The binder covered a patch of a Caudoviricetes tail assembly chaperone where a helical face, partly hydrophobic and partly polar, met a loop rich in valines and acidic residues. The binder was a nanobody. Its CDR2 loop lay against the helical face, its CDR3 ran along the target loop, and its CDR1 reached both.

Target sequence: MAENNTQNNNTDELQELKRKKEQEQDNTVSRVIRGVNDVFEKYYNFKEIKLDFNIKLRVPNALEQGTINAMRSNYLGGMDLYQSDEIYKAYQMLATIQVVGVEVPDELSDPEKIYNLIPLVRVYDDWIDFLGTFRR

Starting nanobody: QVQLQESGGGLVQAGGSLRLSCAASGSGFKVNLMGWYRQAPGKLRELVAAIALGGGTLYADSVKGRFTISRDNAKNTVYLQMNSLKAEDTAVYYCNARAQRGSLFQDYWGQGTQVTVSS

Predicted starting complex, target first:
């Protein structure tokens, strides 16, 4: 056992014990903080453009959300406030996919191959609704 | 599978420069996001810089203006140009890549390269 220091450094010793339990409990604490339903999954069928797919996204942590927001702003050249809602939603979703995508079709994940933004906007709206139920 | 190979680390005087490289090897994948993280002894791993497919970049505040990330898509290689190095930049630098095979994303990590900045 690497557990030591029972002296008046009880805070340090408790921190060392927490670190050992932490190797087993970090995943548990992380799951508790993330909640029980931390993966978004949905099937889409856009018949008019002959596109159907499954999509899976995981919930970002706070640092990843910052990364997502910075990437969306970079994609838009810092002109975020001047974009239509459609453009903002599409690029926010595209950035989300890069950072926390789990299963995403190429037609939504490669910005240089995306000509129709409607699928990104639809997924975004559903994603925001999902996050509303998770973060309560 | 996908393997990441870092290179370019070493010992450098404060104020000096280094260029890190990370090459992703393998076939049948697309690299969506590549980045550099660093970890000093006893500290948490932190993001340094990242670059996405399509060219979006981001940097930690502590390295803005000094570090530049770039990628060569033909070689699946990301570079980190580190200028004006400081002692606090001393760390192991890890390459990270988020890549797709088909629709599925996977994360890959390099084994790390040591950067040491002497005062």
């Amino acid at each position: 056992m690497a557990e030591n220091n029972t002296q008046n450094n009880n805070t340090d010793e408790l921190q060392e014990l927490k670190r050992k339990k932490e190797q087993e409990q970090d995943n548990t604490v992380s799951r508790v903080i993330r909640g029980v339903n931390d993966v978004f999954e949905k099937y889409y069928n856009f018949k008019e453009i002959k596109l159907d797919f499954n999509i899976k996204l995981r919930v970002p942590n706070a640092l990843e959300q910052g990364t997502i927001n910075a990437m969306r702003s970079n994609y838009l050249g810092g002109m975020d406030l001047y974009q239509s809602d459609e453009i903002y939603k599409a690029y926010q979703m595209l950035a989300t996919i890069q950072v926390v995508g789990v299963e995403v079709p190429d037609e939504l994940s490669d910005p240089e191959k995306i000509y129709n933004l409607i699928p990104l906007v639809r997924v975004y709206d559903d994603w925001i609704d999902f996050l509303g139920t998770f973060r309560r | 599978q996908v393997q990441l190979q870092e290179s370019g680390g070493g010992l450098v005087q404060a104020g000096g420069s280094l260029r890190l490289s990370c090459a992703a090897s393998g076939s049948g994948f697309k690299v969506n996001l590549m980045g550099w993280y660093r970890q000093a002894p006893g500290k948490l791993r932190e993001l340094v810089a990242a670059i996405a497919l399509g060219g979006g970049t981001l940097y930690a505040d502590s390295v803005k203006g000094r570090f530049t990330i770039s990628r060569d898509n033909a070689k699946n290689t990301v570079y980190l140009q580190m200028n004006s190095l400081k002692a606090e930049d001393t760390a192991v630098y890890y390459c990270n890549a988020r890549a797709q095979r088909g629709s599925l994303f996977q994360d890959y990590w390099g084994q790390g390269t040591q950067v040491t900045v002497s005062s």

All structures and outcomes here are predictions from a structural model, plausible but untested by experiment. Residues are numbered sequentially along each chain, not by an antibody scheme. Each variant was made from the parent, meaning the best nanobody design up to that point.

## Variant 1: positions 103 and 105

The edits were serine 103 to arginine and phenylalanine 105 to glutamine, both in CDR3. Ser103 shared a backbone hydrogen bond with target Val104. Phe105 paired likewise with target Val102, and nestled against target Ile97, Gly101, Val102, Val104 and Ser109.

As a result of these edits, much of the predicted affinity was lost. The nanobody could not be placed reliably. Trading a well-packed ring for a polar amide was a plausible cause, though the edits were not separated.

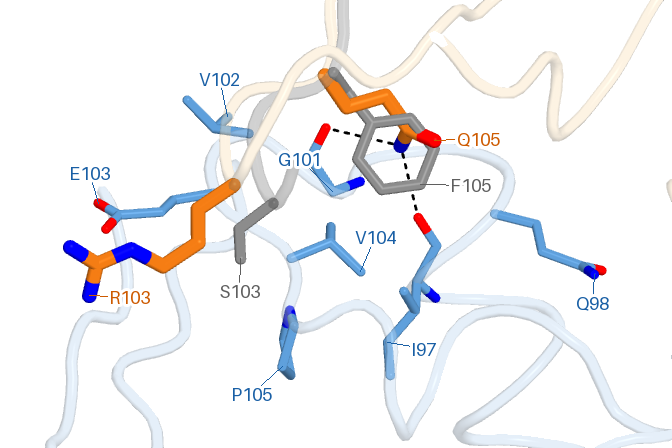
Phenylalanine 105 to glutamine and serine 103 to arginine (old side chains gray, new orange), with target Ile97, Val102 and Val104 in blue. Each close-up shows one of several predicted models, with close polar atoms joined by dashes; the text goes by what most predictions agree on, which may be fewer bonds.

## Variant 2: positions 104 and 105

Leucine 104 to valine was paired with phenylalanine 105 to tyrosine. Leu104 rested on target Glu103, while Phe105 occupied the largely nonpolar patch around target Ile97.

Versus the parent, this variant was predicted to be a far weaker binder. No dependable binding mode emerged. Tyrosine adds only a hydroxyl, but burying one without a partner is costly; the shorter valine may also have lost packing.

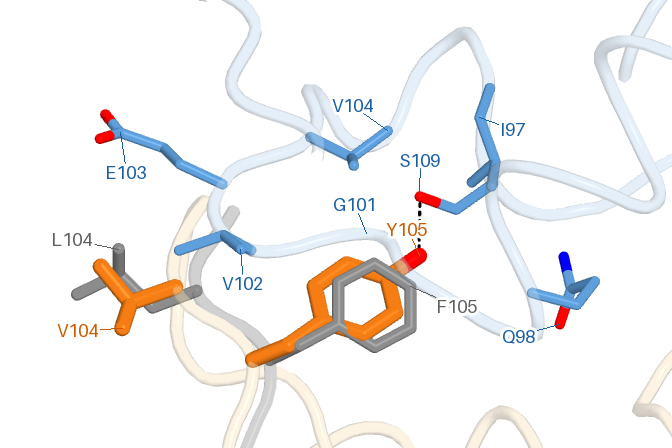
Phenylalanine 105 to tyrosine and leucine 104 to valine, beside target Ile97, Glu103 and Val104.

## Variant 3: positions 57 and 98

This variant changed threonine 57 to serine in CDR2 and arginine 98 to asparagine in CDR3. The Thr57 backbone hydrogen-bonded to target Asn74. Arg98, despite lying near the like-charged target Arg58, hydrogen-bonded to the backbone of target Gln98, Val99 and Gly101 and leaned on Val99.

The resulting nanobody was a much weaker predicted binder than its parent, and its position on the target was uncertain. Asparagine was probably too short to replace an arginine reaching several backbone carbonyls, although Ser57 may have contributed.

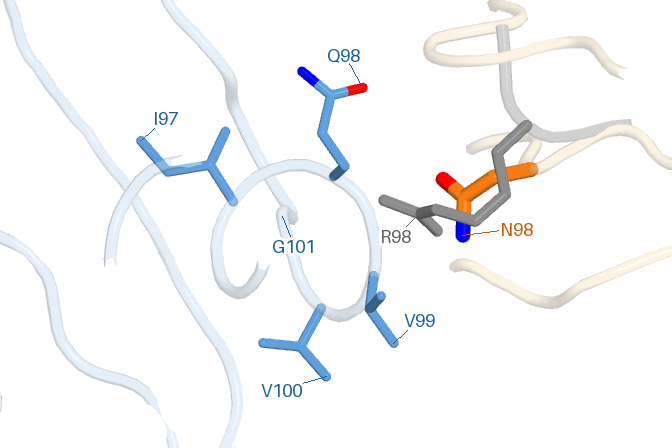
Arginine 98 to asparagine, with target Gln98, Val99 and Gly101.

## Variant 4: positions 32 and 103

Asparagine 32 to tyrosine, in CDR1, accompanied serine 103 to arginine. Asn32 hydrogen-bonded to target Gln98, and Ser103 held target Val104 backbone to backbone.

When these edits were introduced into the parent, modelled binding declined. Tyr32 lay against target Gln98 and Ser109 without the old hydrogen bond. Arg103 kept the backbone pairing and added packing with target Val104 and Pro105. Binder Lys30, previously salt-bridged to target Asp106 and Asp110, let go of Asp106. The new packing perhaps failed to repay the lost polar contacts.

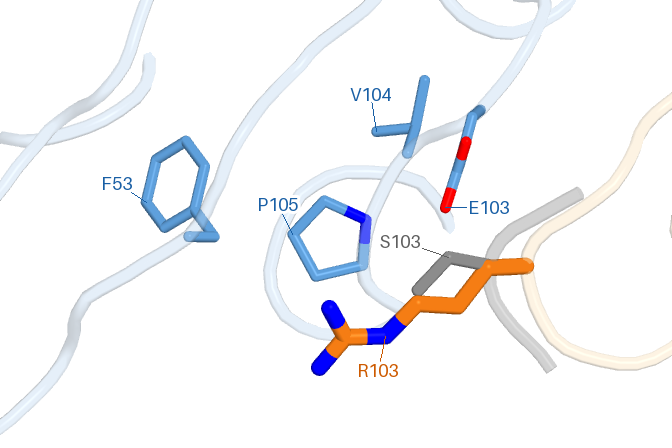
Serine 103 to arginine, near target Phe53, Val104 and Pro105.

## Variant 5: positions 32 and 100

Asparagine 32 to tyrosine came next with glutamine 100 to arginine. Asn32 bonded to target Gln98, while Gln100 in CDR3 hydrogen-bonded to target Ser109 and the backbone of target Val104.

With both edits in place, computed binding was far weaker than for the parent. The complex was too uncertain to read. Since Tyr32 had allowed a defined complex in variant 4, suspicion fell on Arg100, possibly too long for the glutamine's bonding geometry.

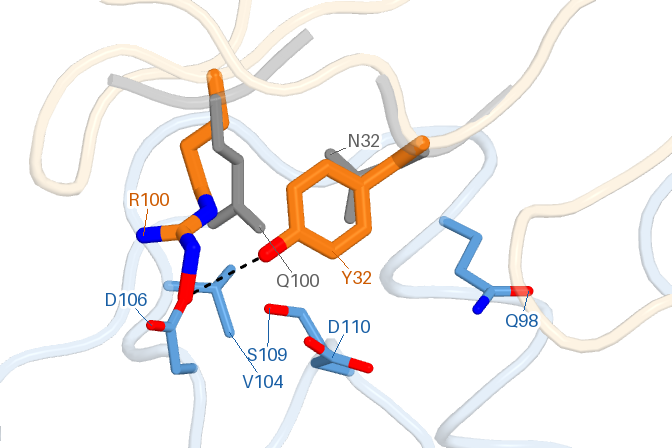
Glutamine 100 to arginine and asparagine 32 to tyrosine, with target Gln98, Val104 and Ser109.

## Variant 6: positions 53 and 57

Both edits fell in CDR2: leucine 53 to aspartate and threonine 57 to histidine. The old residues hydrogen-bonded through their backbones to target Tyr75 and Asn74, respectively.

The pair cost the design predicted affinity. His57 kept its bond and packed against target Asn74. Asp53 lost its bond and sat near target Asp110, and binder Lys30 lost its bridge to target Asp106. Repulsion between the neighbouring carboxylates may have been part of the cause.

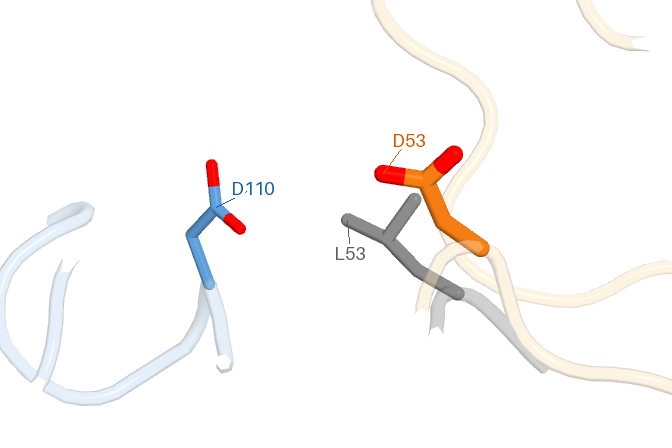
Leucine 53 to aspartate, with target Asp110.

## Variant 7: positions 102 and 105

Glycine 102 to lysine was combined with phenylalanine 105 to tyrosine. Gly102 in CDR3 only grazed target Asp106, whereas Phe105 was seated among target Ile97, Val102 and Val104.

Against the parent, this variant was expected to bind much more weakly. It found no convincing placement, despite offering a positive charge to an acidic loop. Tyr105, shared with variant 2, was the likelier culprit, though losing glycine could also have strained CDR3.

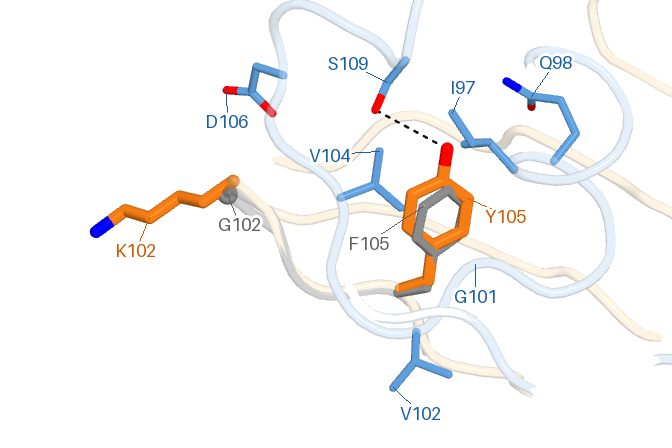
Phenylalanine 105 to tyrosine and glycine 102 to lysine, with target Ile97, Val104 and Asp106.

## Variant 8: positions 32 and 53

The edits were asparagine 32 to tyrosine and leucine 53 to arginine. Asn32 had hydrogen-bonded to target Gln98, and the Leu53 backbone to target Tyr75.

This version of the parent was a weaker binder in the model. Tyr32 packed against target Gln98 and Ser109 and hydrogen-bonded to the latter, but Arg53 made no lasting contact. The loss of the hold at position 53 seemed the more probable explanation.

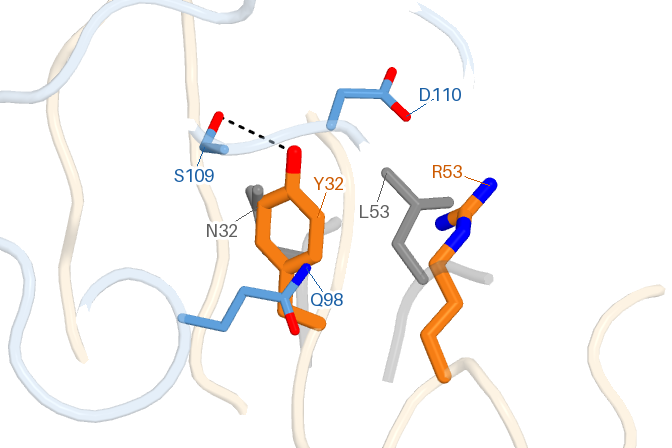
Asparagine 32 to tyrosine and leucine 53 to arginine, with target Gln98, Ser109 and Asp110.

## Variant 9: positions 53 and 103

Leucine 53 to arginine was joined by serine 103 to arginine. The old residues both bonded through their backbones, Leu53 to target Tyr75 and Ser103 to target Val104.

When the arginines entered the parent, predicted binding fell. Yet Arg53 formed a salt bridge with target Asp110, and Arg103 kept its backbone bond while lying on target Val104 and Pro105. These gains did not explain the result; losing the bond to target Tyr75 may have mattered more.

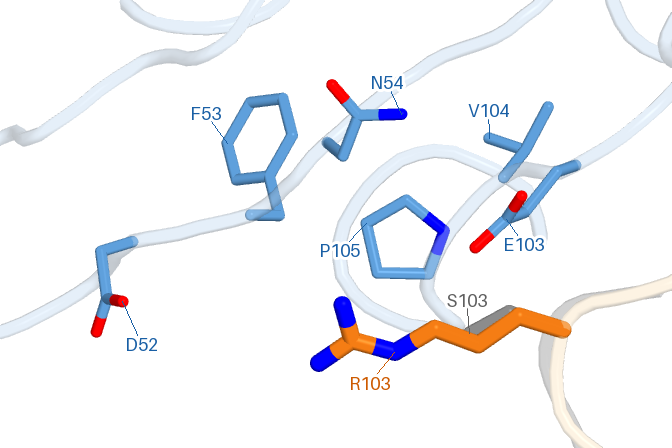
Serine 103 to arginine, with target Asp52, Glu103, Val104 and Pro105.

## Variant 10: positions 53 and 54

Leucine 53 to arginine came with the adjacent glycine 54 to asparagine. Leu53 bonded to target Tyr75, and Gly54 had no consistent partner.

With these edits in place, binding was predicted to be far weaker than for the parent. Arg53 again bridged to target Asp110, Asn54 found no stable contact, and binder Gln100 gained a hydrogen bond to target Asp106. The contacts did not account for so large a drop. Changing neighbouring residues together may have distorted CDR2.

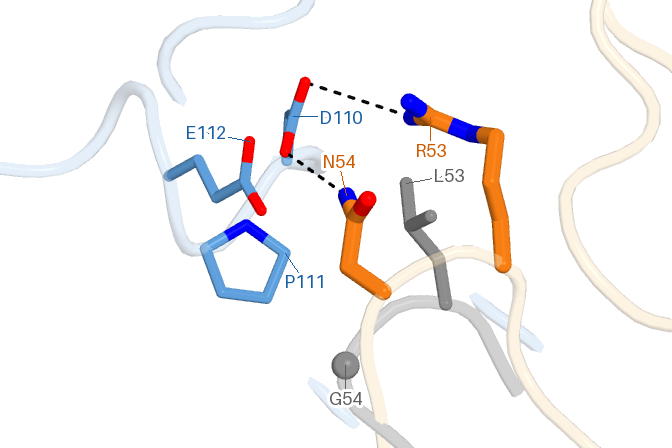
Leucine 53 to arginine and glycine 54 to asparagine, with target Asp110, Pro111 and Glu112.

## Variant 11: positions 53 and 98

Here leucine 53 to arginine was paired with arginine 98 to leucine. Leu53 held target Tyr75, and Arg98 gripped the backbone of target Gln98, Val99 and Gly101.

The edits brought a large loss of computed affinity, with no trustworthy arrangement of the complex. Leucine would relieve any repulsion from target Arg58, but its side chain cannot donate hydrogen bonds. That probably compounded any cost of Arg53.

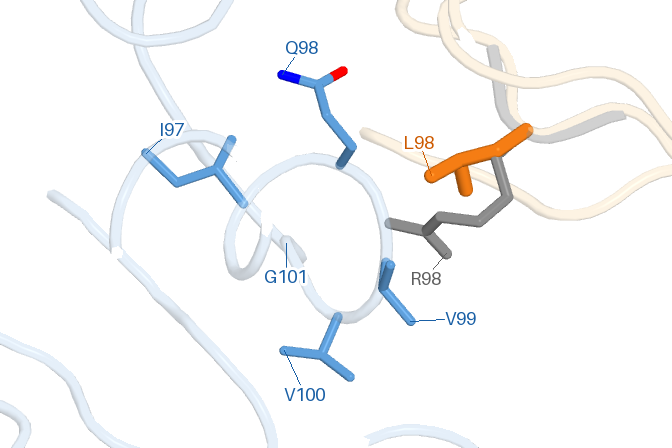
Arginine 98 to leucine, overlaid on the parent's pose, with target Gln98, Val99 and Gly101.

## Variant 12: positions 30 and 105

The edits were lysine 30 to arginine and phenylalanine 105 to tyrosine. Lys30 in CDR1 formed salt bridges with target Asp106 and Asp110, and Phe105 sat against target Ile97 and the adjoining loop.

Compared with the parent, this was predicted to be much the weaker binder. Its contacts could not be assigned with confidence. Arginine preserved the charge at position 30, so the extra hydroxyl at 105 was again the suspect, though it was never tested alone.

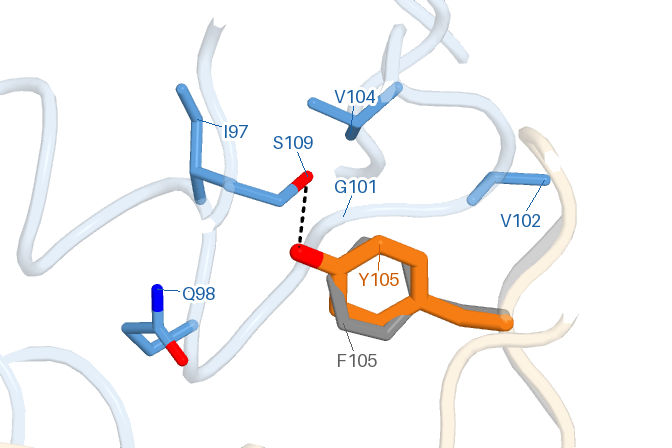
Phenylalanine 105 to tyrosine, among target Ile97, Val102, Val104 and Ser109.

## Variant 13: positions 98 and 105

Arginine 98 to serine was combined with phenylalanine 105 to aspartate. Both old residues met the target around Gly101, the arginine mainly by hydrogen bonds and the phenylalanine mainly by packing.

The variant was a far poorer binder than its parent in the prediction, and settled into no clear orientation. Serine likely could not reach the target backbone, while aspartate would put a charge against nonpolar surface. The starting design remained the parent.

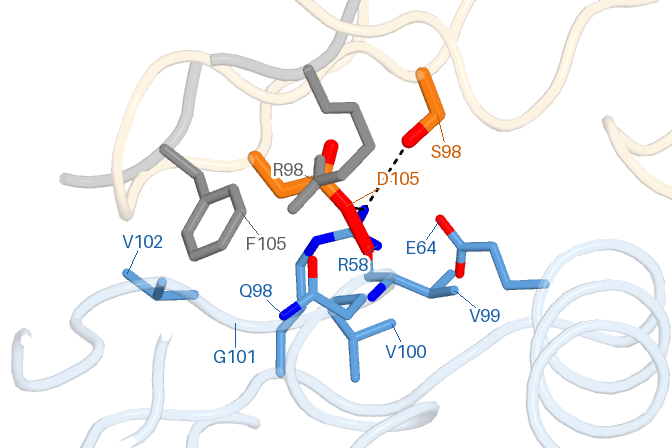
Phenylalanine 105 to aspartate and arginine 98 to serine, with target Arg58, Val99, Gly101 and Val102.

## Variant 14: positions 32 and 56

Asparagine 32 to tyrosine was paired with glycine 56 to alanine. Asn32 hydrogen-bonded to target Gln98, and Gly56 in CDR2 just brushed target Asn74.

When these edits were introduced, predicted binding improved, and both were carried forward in a new parent. Tyr32 packed against target Gln98 and Ser109, hydrogen-bonding to the serine, and Ala56 rested on target Met71 and Asn74. Binder Lys30 traded target Asp106 for Glu112, framework Leu47 met target Leu63, and binder Arg98 added packing with target Val100. Tyr32 had made the same contacts in variant 8, so the difference plausibly lay in keeping Leu53, adding a methyl group against the helix, or both.

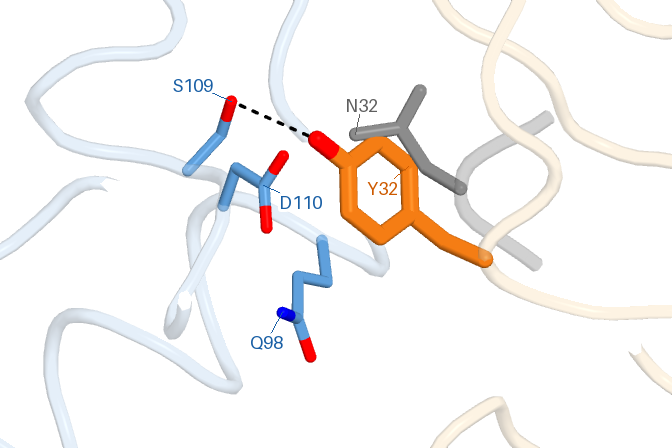
Asparagine 32 to tyrosine, with target Gln98, Ser109 and Asp110.

## Variant 15: positions 54 and 103

The new parent received glycine 54 to asparagine and serine 103 to arginine. Gly54 now lightly touched target Asn74, and Ser103 paired with the backbone of target Val104.

With these edits in place, modelled binding was stronger than for the parent, and both were kept. Asn54 hydrogen-bonded to the backbone of target Met71, bonded through its own backbone to target Asn74, and packed against target Asn74 and Tyr75. Arg103 retained the backbone pairing and lay along target Val104 and Pro105. Binder Ala56 also reached target Ala70, while Lys30 lost its bridge to target Glu112 and Gln100 its packing with target Asp106.

Both edits had appeared in weaker variants. Here, with Leu53 and Ala56 nearby, CDR2 may have been positioned so that Asn54 could engage the helix, though neither edit's share was isolated.

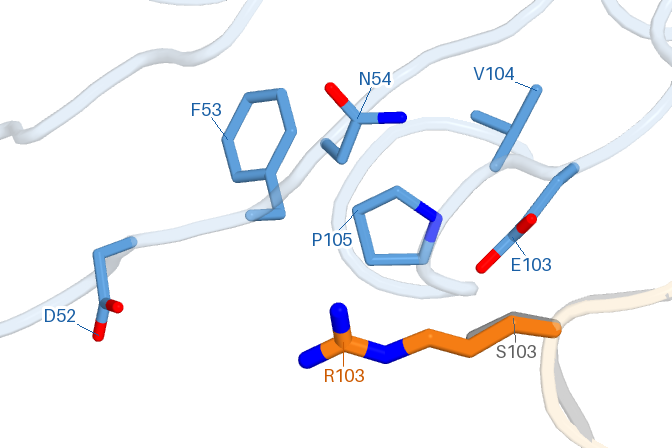
Serine 103 to arginine, beside target Phe53, Glu103, Val104 and Pro105.

## The resulting design

Variant 15 was the best overall, with a confidently modelled interface and better predicted binding than the start. It carried Tyr32, Asn54, Ala56 and Arg103.

Final nanobody: QVQLQESGGGLVQAGGSLRLSCAASGSGFKVYLMGWYRQAPGKLRELVAAIALNGATLYADSVKGRFTISRDNAKNTVYLQMNSLKAEDTAVYYCNARAQRGRLFQDYWGQGTQVTVSS

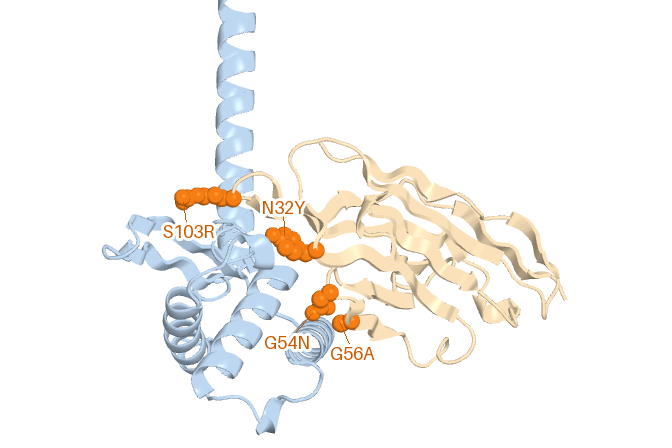
The whole final complex, with the target pale blue, the binder pale orange and side chains that differ from the start as orange spheres.

Along the target loop, the predictions favored a CDR3 with phenylalanine at 105 for the nonpolar patch, arginine at 98 and glutamine at 100 for hydrogen bonds to the target backbone, and backbone pairing at 103 and 105. Around that core they favored a tyrosine at binder position 32 against target Gln98 and Ser109, a hydrogen-bonding amide at 54 and a small nonpolar side chain at 56 against the helix, and a long side chain at 103. These gains came in pairs and appeared to depend on their surroundings. Binder Lys30 supplied a salt bridge to target Asp110.

The predictions disfavored every variant that replaced binder Arg98, Gln100 or Phe105, even when the last became tyrosine. They also argued against a charge of either sign at binder position 53, even where it formed a salt bridge.